# Substitutions in a minibinder against a TolC family protein

An arginine projected from the helical binding site of the target, a TolC family protein, and met a cluster of acidic side chains on a 93-residue minibinder. All structures and outcomes described here came from computation, not measurement.

Target sequence: MGADADYVIEPEDSLAYITSRLMEIEVAIYRGPLAMGRERNALVVAEERYNTAKAKALLAVPVEDDGRKLTAGEREARAFLATGLEREAYQIADAAFKYSQDVSRSLDREKDALQTRSANLRAELQLSGKGGA

Starting binder: SPIEEDAEEAFELFMEYLAGNEEALEKFIKKMAKLVDELAKTKKSKKLKKKFKKLAKKAMKKGKVNELILLELGTLFLEVLEDAIDKEEEEEE

Backbone model:
Amino acid sequence: MGADADYVIEPEDSLAYITSRLMEIEVAIYRGPLAMGRERNALVVAEERYNTAKAKALLAVPVEDDGRKLTAGEREARAFLATGLEREAYQIADAAFKYSQDVSRSLDREKDALQTRSANLRAELQLSGKGGA
Amino acid sequence: SPIEEDAEEAFELFMEYLAGNEEALEKFIKKMAKLVDELAKTKKSKKLKKKFKKLAKKAMKKGKVNELILLELGTLFLEVLEDAIDKEEEEEE
């Protein structure tokens, strides 16, 4: 129980942390092209589904309601409200695809920084005699 | 409908979280839990519910979400929205 409190962990500057984080990044980079392809396909499908649903909703809006002719704005509003789920799915798919691209770029930058920090830490150990012995 | 209202609320909370409102995450998870319960009538929907429970536990642990968990949450939310759309299309038949 007290063993966890007795450990001194330097998360971002330790070789143990750097190694663990690089392993996580390597797994994510290995999976990245497949995940991006799936997210791209999901976006295409969701966009087409939304476009189809919107077209159907517009065609289904009546010319009159309560004996009054609907304005173009009222017709658009009804189609908008009728397609909320499809619009939201499209927007989530778009966000997921864009985020997967950002994550890939962010992981590449973090990998480069961690490799530099690892090399610097190893060089410091050699100069101190700890790594060279 | 209750499903559409819950989906819209979950969507807004998720977008708030993406915009930097970290307090929105817990509210999003609660709304998603309600949404998946409303949808869980098929074997596929029950699988989504189990997948959500596991991911929600990971997301709420330590109160911090890394980039991979966030991508998984977005992907799962998309699956839930598609399930809701599929059920609405079945009702139109």
């Amino acid at each position: 129980m007290g063993a966890d409190a007795d450990y001194v962990i330097e998360p971002e500057d330790s070789l143990a942390y750097i190694t663990s984080r690089l392993m996580e990044i390597e797994v994510a980079i290995y999976r990245g092209p497949l995940a991006m392809g799936r997210e791209r396909n999901a976006l295409v499908v969701a966009e087409e589904r939304y476009n189809t649903a919107k077209a159907k909703a517009l065609l289904a809006v009546p010319v009159e309601d309560d004996g009054r002719k609907l304005t173009a704005g009222e017709r658009e509003a009804r189609a908008f409200l009728a397609t909320g789920l499809e619009r939201e799915a499209y927007q989530i798919a778009d966000a997921a695809f864009k985020y997967s691209q950002d994550v890939s770029r962010s992981l590449d930058r973090e990998k480069d920084a961690l490799q530099t920090r690892s090399a610097n830490l190893r060089a410091e150990l050699q100069l101190s005699g700890k790594g060279g012995a | 409908s209750p499903i559409e209202e819950d989906a819209e609320e979950a969507f807004e909370l998720f977008m708030e979280y993406l915009a930097g409102n970290e307090e929105a995450l817990e509210k999003f998870i609660k709304k998603m839990a309600k949404l998946v319960d409303e949808l869980a009538k098929t074997k596929k929907s029950k699988k989504l519910k189990k997948k959500f429970k596991k991911l929600a536990k990971k997301a709420m642990k330590k109160g911090k979400v890394n980039e991979l968990i966030l991508l998984e949450l977005g992907t799962l939310f998309l699956e839930v929205l598609e399930d809701a759309i599929d059920k609405e299309e079945e009702e139109e038949e």

That arginine was R49. Binder helix 4 ran from it along the target's L85, A89, I92, A96 and Y99, with helix 1 alongside. Each design was compared with the parent sequence, the best one up to that point.

## I to L at position 85

Changing I to L at position 85, in helix 4, made the design rank worse. Both side chains packed against the target's R49, L85 and E86, but binder L81 lost contact with target E88. Isoleucine's branching may have fitted better, although the contacts did not show why.

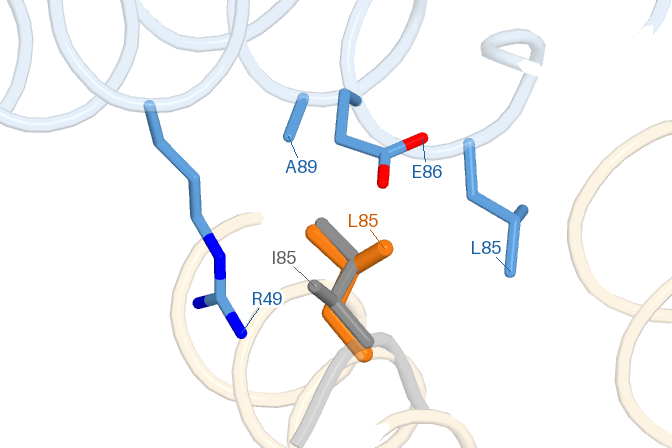
I to L at position 85 beside target R49, L85, E86 and A89, with the old side chain gray, the new one orange and target residues blue. Here and below, any dashes link polar atoms that lie close in one sampled model; the discussion ignores those that don't recur across predictions.

## F to Q at position 14, F to Y at position 77

With F to Q at position 14 (helix 1) and F to Y at position 77 (helix 4), the design ranked far worse and could not be placed reliably. Both phenylalanines had rested on target I92, so polar groups probably suited this hydrophobic spot poorly.

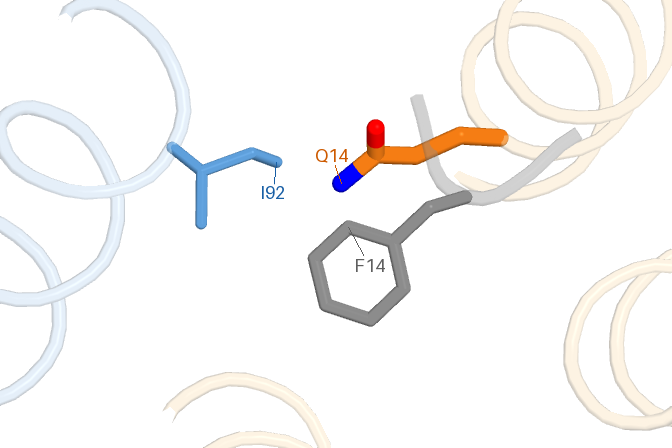
F to Q at position 14 near target I92, laid onto the parent's pose.

## F to L at positions 11 and 14, G to V at position 74

Substituting F to L at positions 11 and 14 (helix 1) and G to V at position 74 (helix 4) gave a design that ranked better. Binder L11 kept the phenylalanine's contacts with target Q91 and I92 but not E88, while L14 only grazed I92 and A95. V74 packed on target A96, plausibly filling space that glycine had left empty. The individual contributions were not separated, and all three substitutions entered the parent sequence.

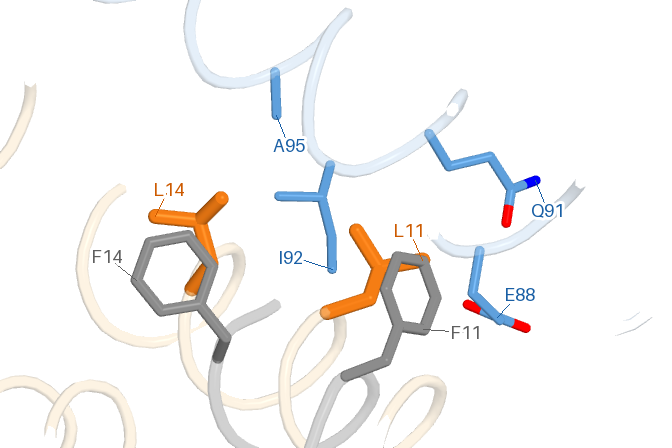
F to L at positions 11 and 14, with target E88, Q91, I92 and A95.

## A to K at position 7, K to R at position 64

The design carrying A to K at position 7 (helix 1) and K to R at position 64 (a loop) ranked far worse. Its binding mode was uncertain. Binder A7 had lain against target E88, where lysine may have been too long despite its complementary charge. Binder K64 had made no lasting contact.

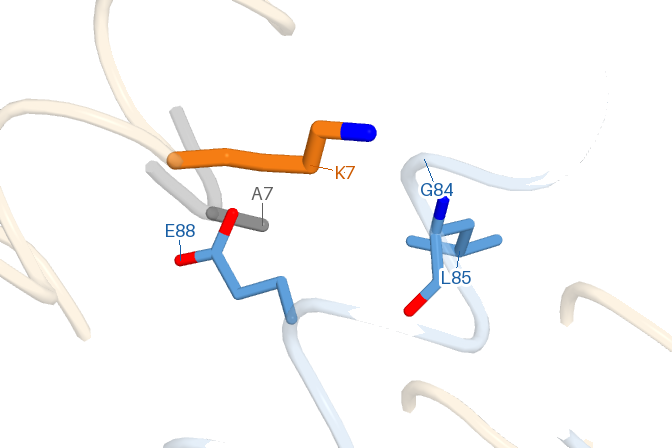
A to K at position 7, with target G84, L85 and E88.

## K to E at position 51, T to F at position 75

Together, K to E at position 51 (helix 3) and T to F at position 75 (helix 4) ranked better. Position 51 had no persistent target contact before or after. Position 75 traded a hydrogen bond to target E39 for packing on R38, whose long side chain can support an aromatic ring, and binder E72 gained a salt bridge to R38. This suggested, without isolating it, a role for F75. Both substitutions were carried forward.

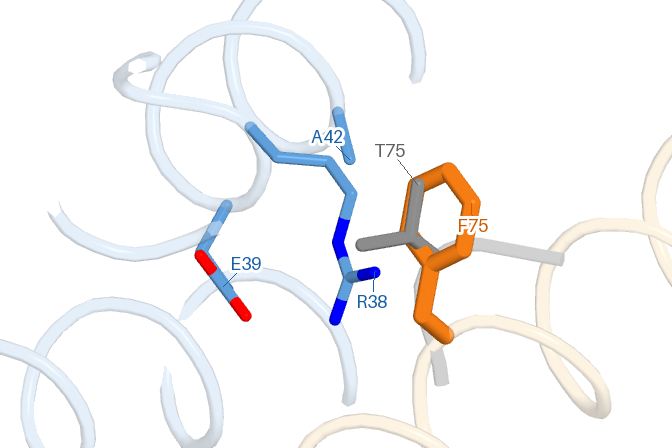
T to F at position 75, with target R38, E39 and A42.

## L to Y at position 11, F to I at position 75, E to I at position 89

Combining L to Y at position 11, F to I at position 75 and E to I at position 89 ranked far worse. No dependable complex emerged. The original binder residues had packed on target Q91 and I92, packed on R38, and formed a salt bridge with R49, respectively. Disturbing any of these could have been responsible.

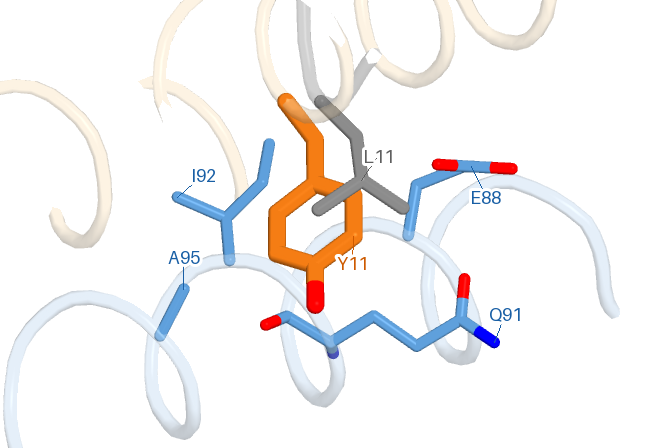
L to Y at position 11 near target E88, Q91, I92 and A95, laid onto the parent's pose.

## F to D at position 75

On its own, F to D at position 75 ranked far worse, leaving the binder without a well-defined placement. Aspartate might have paired with target R38, but it removed the ring packed there and put negative charge near target E39. Packing appeared more valuable here than charge pairing.

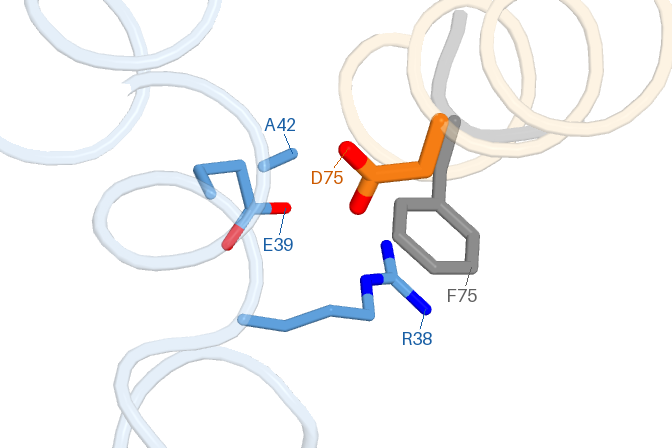
F to D at position 75 near target R38, E39 and A42, laid onto the parent's pose.

## L to V at position 14, E to W at position 82, D to W at position 86

A design with L to V at position 14, E to W at position 82 and D to W at position 86 ranked far worse. Both tryptophans, in helix 4, packed against target R49 but could not replace the acids' salt bridges to it. Binder V14 lost the leucine's contact with target A95, and the binder shifted.

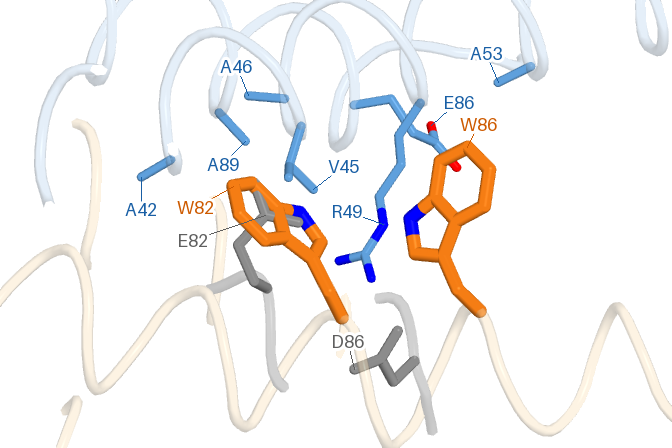
E to W at position 82 and D to W at position 86, with target V45, A46, R49 and E86.

## L to M at position 81

The substitution L to M at position 81, in helix 4, ranked better and joined the parent sequence. Methionine kept the packing on target L85 and A89 and also reached I92, probably because its unbranched chain could follow the hydrophobic surface. Binder F75 gained contact with target A42, while helix 1 lost some packing on target E88 and A95.

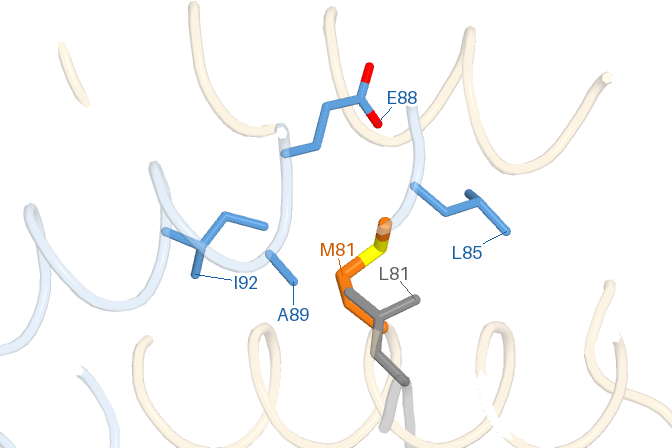
L to M at position 81, with target L85, E88, A89 and I92.

## E to K at position 4, A to E at position 84

Pairing E to K at position 4 (helix 1) with A to E at position 84 (helix 4) ranked far worse. The model found no convincing arrangement. Binder E4 had packed on target G84 near E88, so the reversal removed an apparent repulsion. However, binder A84 had brushed target L85, and a charge beside that leucine may have been costly.

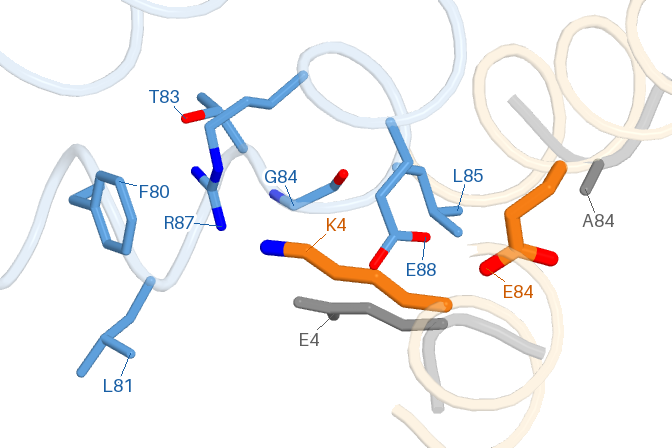
E to K at position 4 and A to E at position 84 near target G84, L85, R87 and E88, laid onto the parent's pose.

## L to I at position 71

With L to I at position 71, in helix 4, the design ranked worse. Isoleucine still packed on target Y99 and S100 but exchanged L34 for V103. Leucine's reach toward L34 seemed the more useful.

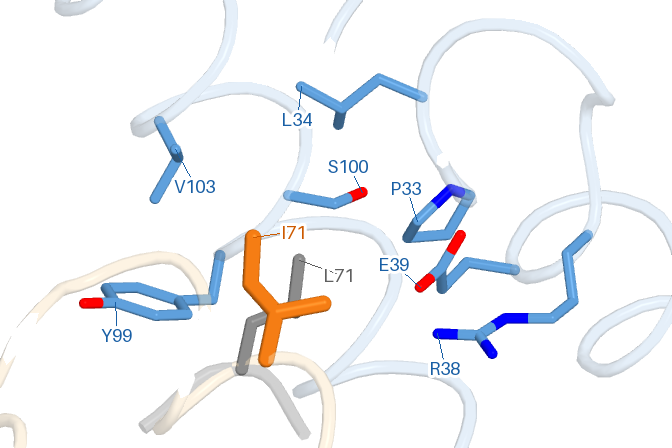
L to I at position 71, with target L34, Y99, S100 and V103.

## E to K at position 4, F to A at position 77, M to F at position 81

The combination of E to K at position 4, F to A at position 77 and M to F at position 81 ranked far worse. Binder F81 retained methionine's partners, but A77 no longer reached target I92, and K4 sat near the like-charged target R87. Lost packing and repulsion were both plausible causes.

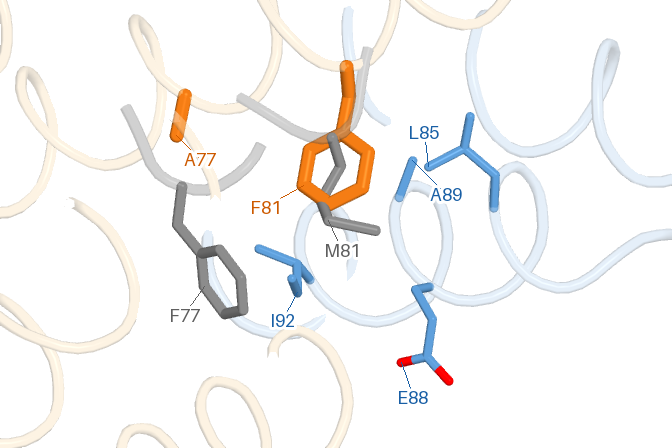
M to F at position 81 and F to A at position 77, with target L85, A89 and I92.

## E to M at position 4

Alone, E to M at position 4 ranked far worse. Methionine packed on target L85 instead of G84, and the binder moved, separating its L11 from target Q91 and its L18 from Y99. Glutamate may have helped position helix 1 despite the nearby negative charge of target E88.

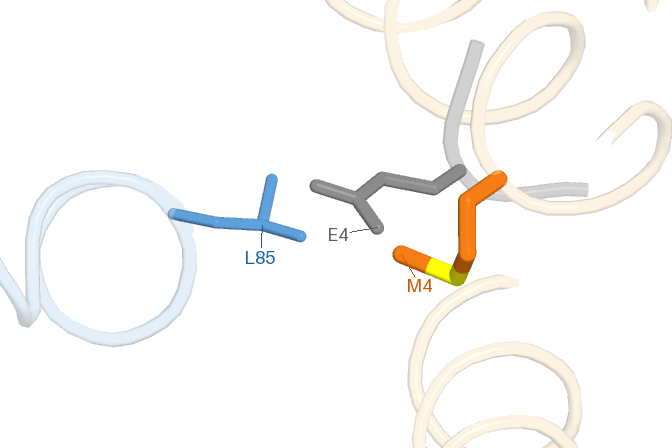
E to M at position 4 beside target L85, with the old binder laid onto the new pose.

## E to K at position 8, F to R at position 75, M to R at position 81

Introducing E to K at position 8, F to R at position 75 and M to R at position 81 gave a design that ranked far worse. In helix 1, K8 replaced a like-charge approach to target E88 with packing and a backbone hydrogen bond. But binder R75 faced the positive target R38, and R81 lost target L85 and I92. The binder shifted, probably because charges had replaced hydrophobic anchors.

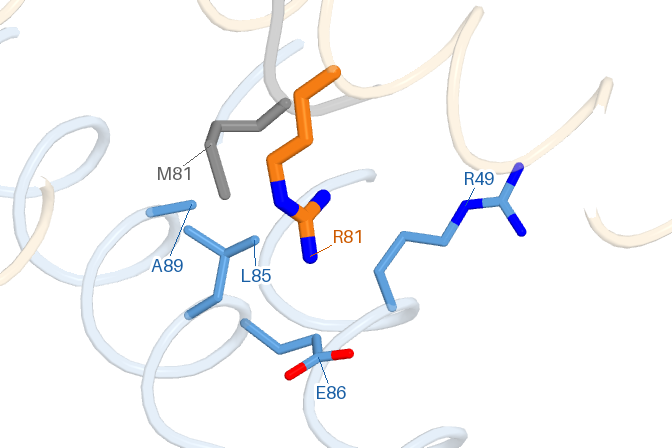
M to R at position 81 near target R49, L85, E86 and A89, with the old binder laid onto the new pose.

## E to F at position 67, F to M at position 77, E to Q at position 89

In helix 4, E to F at position 67, F to M at position 77 and E to Q at position 89 together ranked far worse. The binder moved, and none of the new residues held a consistent contact. Lost were packing on target V103 and a hydrogen bond to S106 (position 67), packing on I92 (77) and a salt bridge to R49 (89).

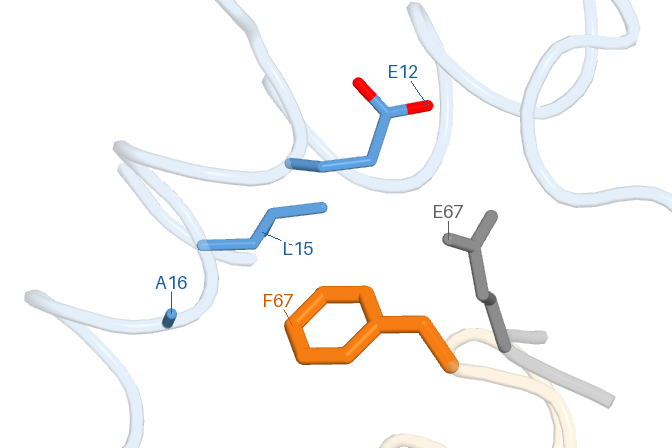
E to F at position 67 near target E12, L15 and A16, with the old binder laid onto the new pose.

## M to W at position 81, D to T at position 86, E to F at position 88

The design with M to W at position 81, D to T at position 86 and E to F at position 88 ranked far worse. Binder W81 hydrogen-bonded to the backbone of target L85 but lost I92. T86 reduced a salt bridge with target R49 to a hydrogen bond, and F88 removed a like charge near target E86 without finding a partner. The losses apparently outweighed the gains.

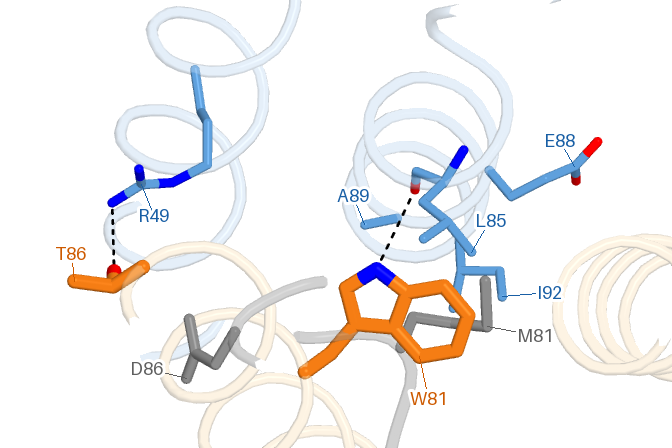
M to W at position 81 and D to T at position 86, with target R49, L85, A89 and I92.

## The best design and the target's preferences

The best design retained L11, L14, E51, V74, F75 and M81 as its substitutions. It ranked far better than the start, with a confidently predicted interface.

Final binder: SPIEEDAEEALELLMEYLAGNEEALEKFIKKMAKLVDELAKTKKSKKLKKEFKKLAKKAMKKGKVNELILLELVFLFLEVMEDAIDKEEEEEE

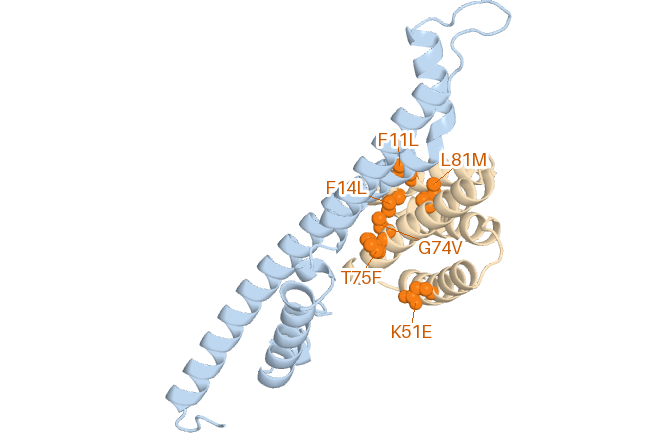
The final complex, with the target pale blue, the binder pale orange and side chains differing from the start as orange spheres.

The predictions favored a hydrophobic face on helix 4: L71 against target L34 and Y99, V74 on A96, F75 on R38 and A42, F77 on I92, flexible M81 across L85, A89 and I92, and I85 on L85. Binder L11 supported this face from helix 1. Acids were favored around it, with binder D86 and E89 at target R49, E72 at R38, E67 at S106 and E4 beside G84.

Single substitutions argued against aspartate at binder position 75, methionine at 4, and exchanging leucine and isoleucine at 71 or 85. Less directly, combined substitutions argued against charging the hydrophobic face, replacing F77 or removing the acids that met target R49.